The target is an antitoxin Xre-like helix-turn-helix domain-containing protein from Gammaproteobacteria, and the binder is a 120-residue nanobody.

Target sequence: MNASLQTVEFTRDQCVAGLRTALRILDKWNASGEQACRILRISRSTYTRGRQGDAQWSVSLDMDQMHRISFVLNIHAALRTIFDNPENVYGFPGMENANAFFNGRTPLDVMAQGDFISLYETFRRVDALRGAQW

Starting nanobody: QLQLQESGPGLVKPSETLSLTCTVSGGSINNFFYQWGWIRQPPGKGLEWIGHIDFLGYTEYNPSLENRVTISVDTSKNQFSLKLSSVTAADTAVYYCARRNILTRTITHRGQGTLVTVSS

A model of the two together, with the target as the first chain:
């Protein structure tokens, strides 16, 4: 049984746009280049090129990389609904968190472990702050 | 085409455990984009979220019910289940199983519902 994706295929333009948006978000979270590469599972070359804004550059990303981009975008979207203050919206991932899941680590450090589950679980905990109920 | 179907006893005695199963067809329950949940509608009232489970087995429950609720998944049968212990007449409702996309927070599919009556 295959995972059902919200978006099955992405054009190269969508990959570039998604990647650049995710990298901007990670930059505002103060992620290091190493952290950003682990979170998105991208090469250092892709990280560097994605940040340069070259209109001629394009990239093809696999489904796992696009899923990771989607989670970063949606963590940011959730934080924007949770906090009124931009300092908290962009600062939350860098703050030590006493929640049992984070256990004193920052959400950014947890995401930067690089496994998909750490990123997914971080999203779940942030999303739950908007209320778990349907 | 994804379909969800509730099954289980329609009549449960007070103080006993309500037990329902949702069978999922046309798609896999083992999918990280979705949560699988239970909602109910008591007669003459609005919908009430009971809880949900994700592909890793992590659960979230309505705080008003969490002492009495267990939701579990059986990936080998492509099913997830609800157990609600110590039922009273207040637990009489139409029970629905449902799938929600975790990124959009929208219910994508819902079963037809099954009436469970708590009565002596």
């Amino acid at each position: 049984m295959n995972a059902s994706l919200q978006t099955v295929e992405f054009t190269r333009d969508q990959c570039v746009a998604g990647l650049r948006t995710a990298l901007r978000i990670l930059d505002k979270w103060n992620a290091s280049g190493e952290q950003a590469c682990r979170i998105l599972r991208i090469s250092r070359s892709t990280y560097t090129r994605g940040r340069q804004g070259d209109a001629q550059w394009s990239v093809s990303l696999d489904m796992d990389q696009m899923h990771r981009i989607s989670f970063v975008l949606n963590i940011h979207a959730a934080l924007r609904t949770i906090f009124d203050n931009p300092e908290n919206v962009y600062g939350f991932p860098g703050m030590e968190n006493a929640n049992a899941f984070f256990n004193g680590r920052t959400p950014l450090d947890v995401m930067a472990q690089g496994d998909f589950i750490s990123l997914y679980e971080t999203f779940r905990r942030v999303d739950a702050l908007r209320g778990a109920q349907w | 085409q994804l379909q969800l179907q509730e099954s289980g006893p329609g009549l449960v005695k007070p103080s006993e455990t309500l037990s329902l199963t949702c069978t999922v067809s046309g798609g896999s329950i083992n999918n990280f984009f979705y949560q699988w949940g239970w909602i109910r509608q008591p007669p003459g009232k609005g919908l009430e979220w009971i809880g949900h489970i994700d592909f890793l087995g992590y659960t979230e429950y309505n705080p008003s019910l969490e002492n009495r609720v267990t939701i579990s998944v059986d990936t080998s049968k492509n099913q997830f289940s609800l157990k609600l212990s110590s039922v009273t007449a207040a637990d009489t409702a139409v029970y629905y199983c449902a799938r929600r996309n975790i990124l959009t927070r929208t219910i994508t599919h819902r079963g037809q519902g099954t009436l469970v009556t708590v009565s002596s």

The site combines a helical face with the C-terminal tail. The target's helices present a hydrophobic patch (F71, F116, I117, Y120, F123) beside charged residues (E121, R124, R125, D127, R130), and its tail runs from G131 to W134. Numbering is sequential along each chain and follows no antibody scheme. All structures and changes in binding described here are computed predictions, with no measurement to confirm them.

## Design 1: F33->K

F33->K, in CDR1, makes the modelled interaction stronger than in the starting nanobody. The phenylalanine rests against target H67, whereas the lysine finds no lasting partner, so the contacts do not explain the gain. This design becomes the current lead.

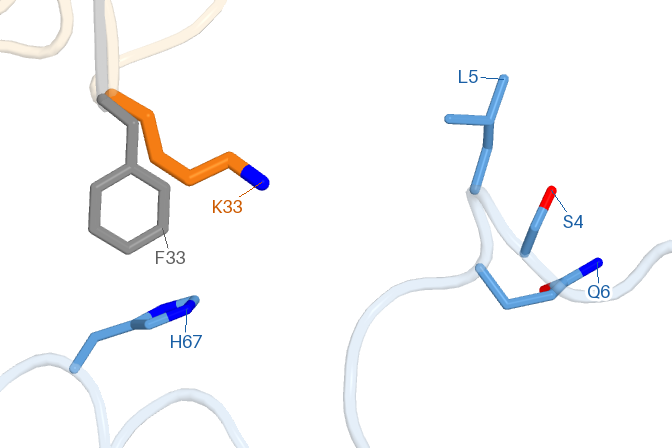
F33->K near target S4, L5, Q6 and H67, with the old side chain in gray, the new one in orange and target residues in blue. In every panel, a dashed line is a polar contact in that particular model; the text goes by what most predictions agree on, which may be fewer bonds.

## Design 2: G37->I and R100->L

With G37->I in CDR1 and R100->L in CDR3, the modelled interaction gets much weaker. In the current lead, binder R100 lies against target W134 and G37 just grazes it; the variant cannot be placed reliably. Crowding the tryptophan or losing the arginine could each be responsible.

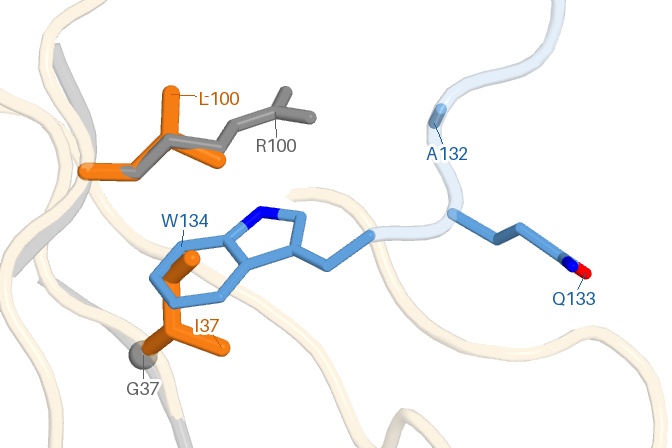
G37->I and R100->L laid onto the earlier pose, with target A132, Q133 and W134.

## Design 3: E60->Y

The CDR2 mutation E60->Y weakens the modelled interaction sharply. The glutamate forms a salt bridge with target R124 and touches A132. The nanobody now docks differently, with the tyrosine hydrogen-bonded to target N74 and leaning on F123. A bulky, neutral ring may not fit the original arrangement.

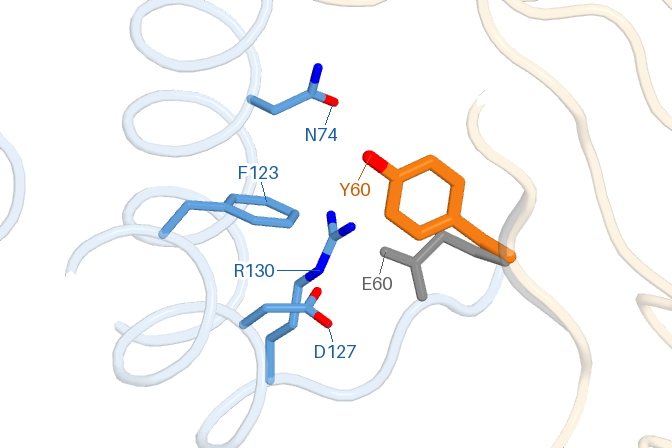
E60->Y with the old binder laid onto the new pose, beside target N74, F123, D127 and R130.

## Design 4: L103->F

The modelled interaction gets stronger with L103->F in CDR3. The ring keeps the leucine's contacts with target F71, N74 and F123 and also reaches S70, probably filling this aromatic patch more fully. Elsewhere, binder Y58 gains a hydrogen bond to target E121. F103 joins K33 in the current lead.

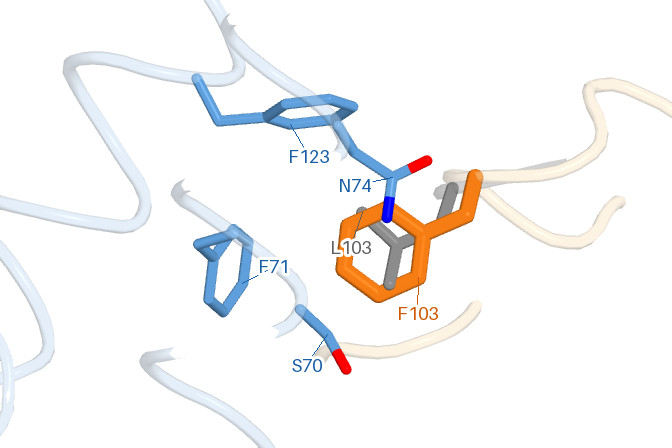
L103->F among target S70, F71, N74 and F123.

## Design 5: I102->V

Next door in CDR3, I102->V gives a weaker modelled interaction. Isoleucine spans target F71, Y120 and F123, while valine reaches only F123. Both are hydrophobic and beta-branched, which suggests that the extra carbon's reach matters.

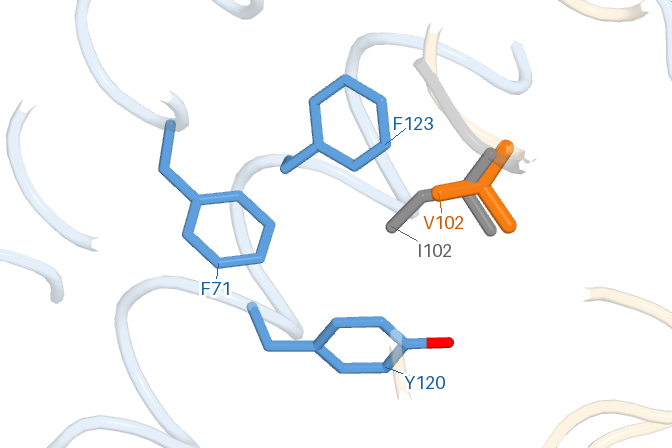
I102->V beside target F71, Y120 and F123.

## Design 6: G37->Y and A98->M

Pairing G37->Y in CDR1 with A98->M in CDR3 leaves the modelled interaction far weaker. Binder Y37 and I39 now touch target W134, but M98 loses the alanine's contact with it. Binder H52 no longer hydrogen-bonds to the tryptophan, and both H52 and W49 let go of target A132. The added bulk seems to unseat the tail, though neither mutation can be blamed alone.

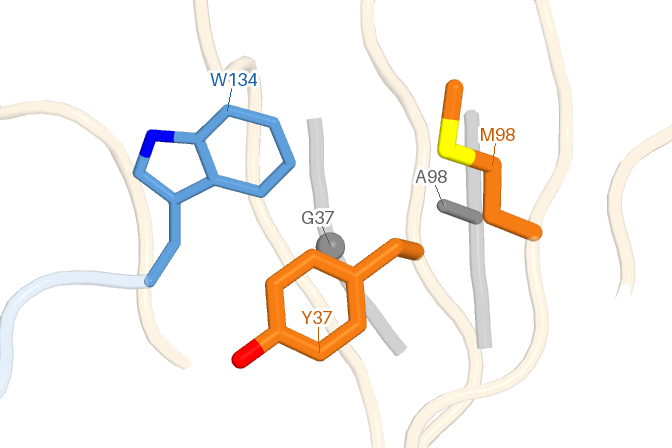
G37->Y and A98->M around target W134.

## Design 7: G37->A

On its own, G37->A greatly weakens the modelled interaction. The glycine's glancing contact with target W134 disappears, binder W49 loses target A132 and Q133, and binder H52 loses A132 too. Binder R105 picks up Q133 instead. Apparently even a methyl group here disturbs how the tail sits, through crowding or a change in the backbone.

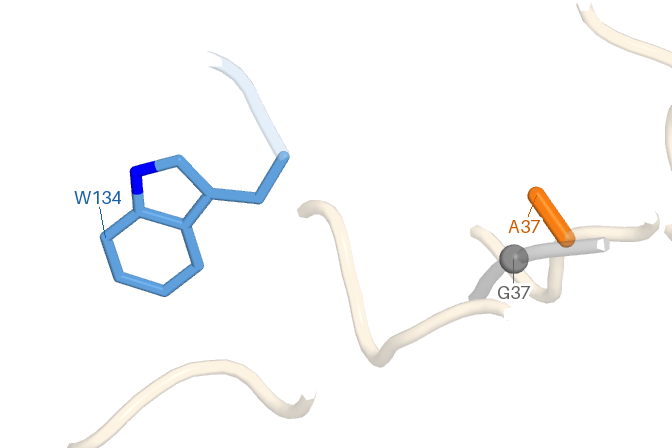
G37->A next to target W134.

## Design 8: Q35->D and Y58->E

Together, Q35->D in CDR1 and Y58->E in CDR2 strengthen the modelled interaction. Where the glutamine only brushes target W134, D35 forms a salt bridge with target R124, replacing binder E60 as its partner. E58 gives up the tyrosine's contacts with target E121 and R124 for a salt bridge with R125, despite lying near the like-charged E121. Binder R100 also ends up near target R124.

The new pairings plausibly outweigh these repulsions, although the share of each mutation is unknown. Both pass into the current lead.

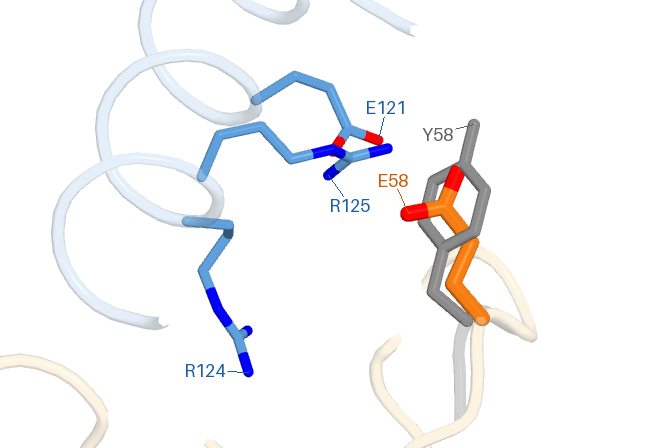
Y58->E with target E121, R124 and R125.

## Design 9: D35->R

Reversing the CDR1 charge with D35->R makes the modelled interaction much weaker. The bridge from this position to target R124 gives way to one with D127, and the pose shifts. Binder E58 now pairs with R124, but binder F32, W49 and H52 lose target Y120, Q133 and A132, respectively. The new salt bridges seem a poor trade for that packing.

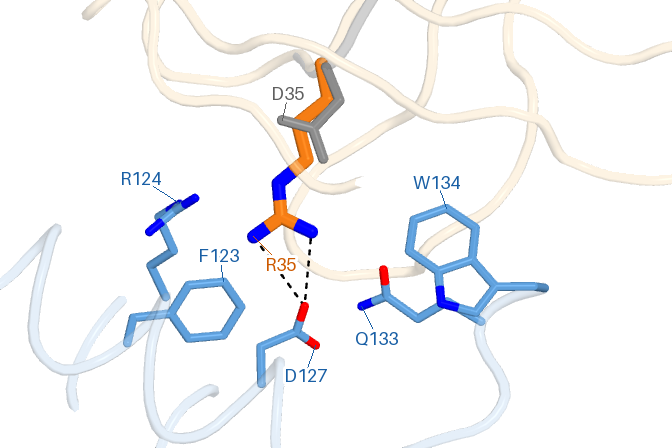
D35->R with target F123, R124, D127, Q133 and W134.

## Design 10: I102->D

The modelled interaction falls off steeply with I102->D in CDR3. The isoleucine sits against target Y120 and F123, while the variant has no trustworthy docking from which to read contacts. A likely cause is the cost of stripping water from a carboxylate to bury it among aromatic rings.

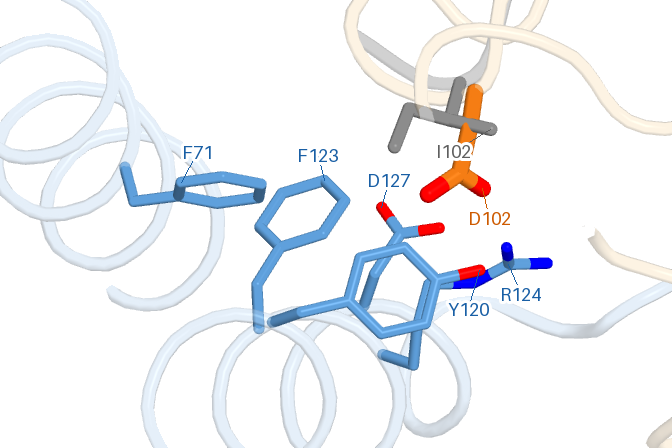
I102->D laid onto the earlier pose, with target F71, Y120, F123, R124 and D127.

## Design 11: F55->M and F103->T

F55->M in CDR2 and F103->T in CDR3 produce a far weaker modelled interaction. M55 loses the ring's contact with target Y120 and only skims I117. T103 still meets target N74 and F123 but falls short of F71. Both mutations thin the cover over the hydrophobic patch, and either could account for the loss.

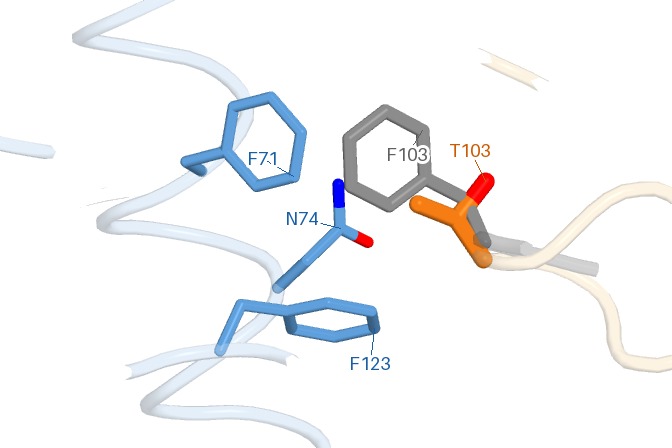
F103->T beside target F71, N74 and F123.

## Design 12: E58->R

With E58->R in CDR2, the modelled interaction gets weaker. Attraction and repulsion swap: the arginine bridges to target E121 and sits near the positive R125, the glutamate's former partner. Binder H52 and E60 also lose target A132. An acid may suit this spot better because target R124 and R125 together outweigh E121.

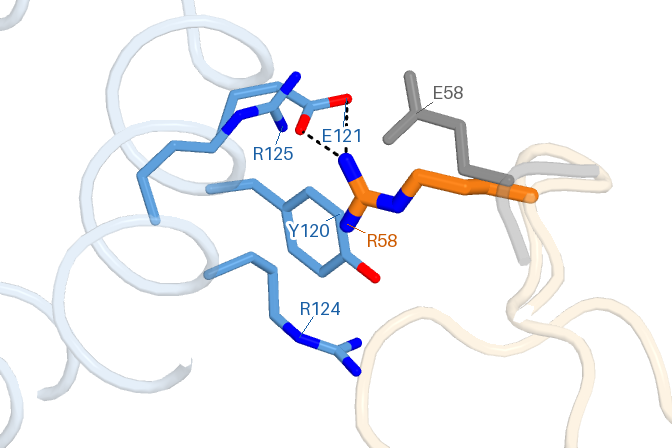
E58->R with target Y120, E121, R124 and R125.

## Design 13: I102->Q

Back in CDR3, I102->Q weakens the modelled interaction by a wide margin. The glutamine still touches target F123 and hydrogen-bonds to Y120 and R124, but the isoleucine's nonpolar contact with Y120 is gone, and binder L56 loses target I117. Hydrogen bonds appear unable to replace hydrophobic packing here.

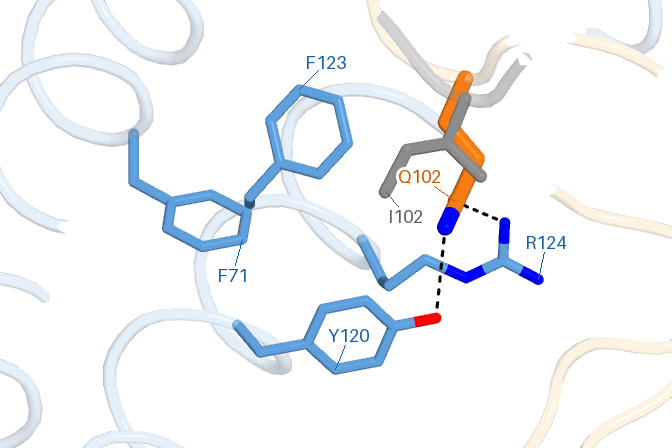
I102->Q among target F71, Y120, F123 and R124.

## Design 14: R100->V

A much weaker modelled interaction follows from R100->V in CDR3. The arginine lies along target W134, albeit near the like-charged R124, and with valine the nanobody's placement becomes uncertain. A long, cationic side chain can stack on an indole ring as valine cannot, which would also fit the design containing R100->L.

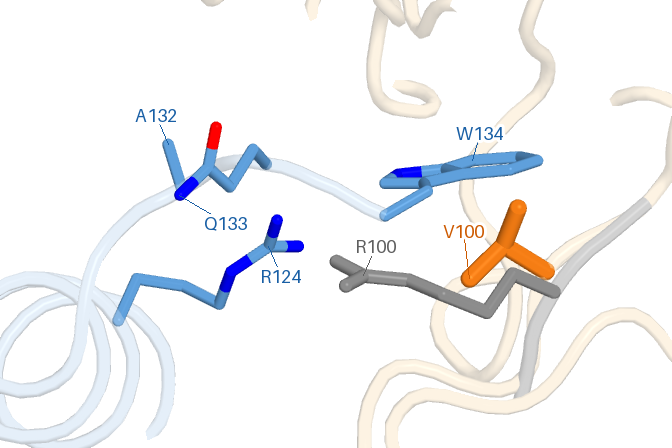
R100->V laid onto the earlier pose, with target R124, A132, Q133 and W134.

## Design 15: H52->T

H52->T, in CDR2, makes the modelled interaction far weaker. Threonine still touches target W134 but lacks the histidine's hydrogen bond to it and its contact with A132. Binder E60 also loses A132, while binder R105 gains a hydrogen bond to that residue's backbone. The imidazole probably supplies both the reach and the polar group needed to hold the tail.

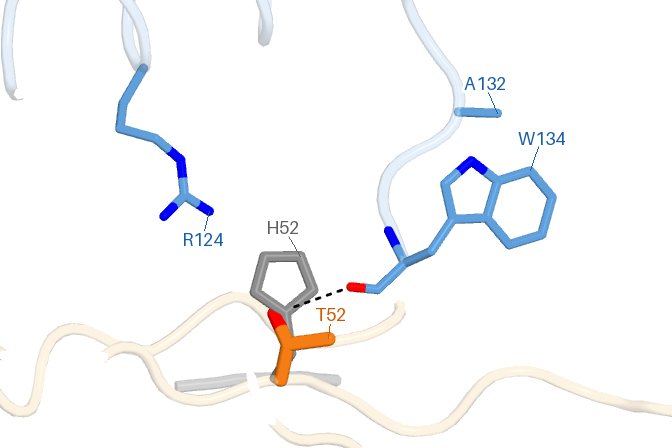
H52->T with target R124, A132 and W134.

## Design 16: R99->L

R99->L in CDR3 leaves the modelled interaction essentially unchanged. Either side chain makes only marginal contact with target W134, so this position seems to contribute little directly. The mutation is not carried forward.

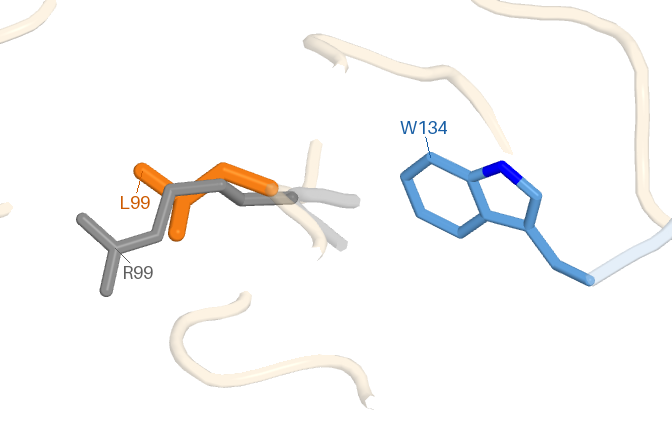
R99->L near target W134.

## The best design

Design 8 ranks highest, carrying F33->K, Q35->D, Y58->E and L103->F. Its modelled interaction is far stronger than that of the starting nanobody, and its interface is predicted with confidence.

Final sequence: QLQLQESGPGLVKPSETLSLTCTVSGGSINNFKYDWGWIRQPPGKGLEWIGHIDFLGETEYNPSLENRVTISVDTSKNQFSLKLSSVTAADTAVYYCARRNIFTRTITHRGQGTLVTVSS

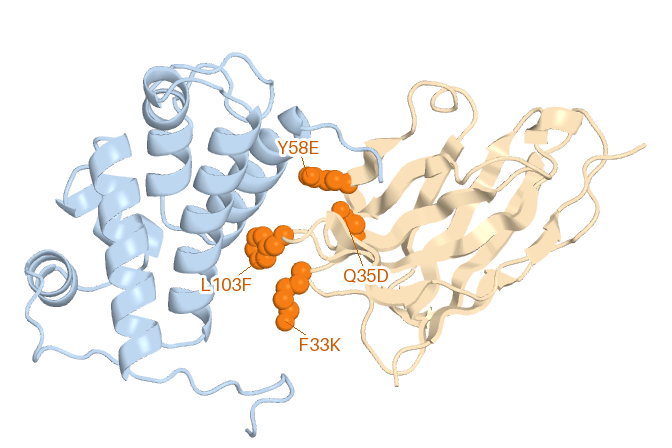
The whole final complex, with the target in pale blue, the binder in pale orange and side chains that differ from the start as orange spheres.

## What this target wants

On the helical face, the predictions favor substantial hydrophobic side chains. Binder F103 covers target F71 and F123, I102 meets target Y120 and F123, and binder F32, F55 and L56 complete the cover. Phenylalanine does better than leucine at 103, while shorter, polar and charged replacements at 102 all do worse. At the edge, binder position 33 prefers lysine to phenylalanine, for no evident reason.

Around the target's terminal W134, they favor keeping the cradle of binder W49, H52, A98, R100 and I107, with glycine at 37. Toward target R124 and R125, they favor acids at binder positions 35 and 58, while binder R105 pairs with target D127.

The changes to avoid in the binder, by these predictions, are added bulk at 37, smaller residues at 52 or 100, arginine at 35 or 58, and tyrosine at 60. In this series, a new hydrogen bond or salt bridge does not appear to make up for a disturbed tail.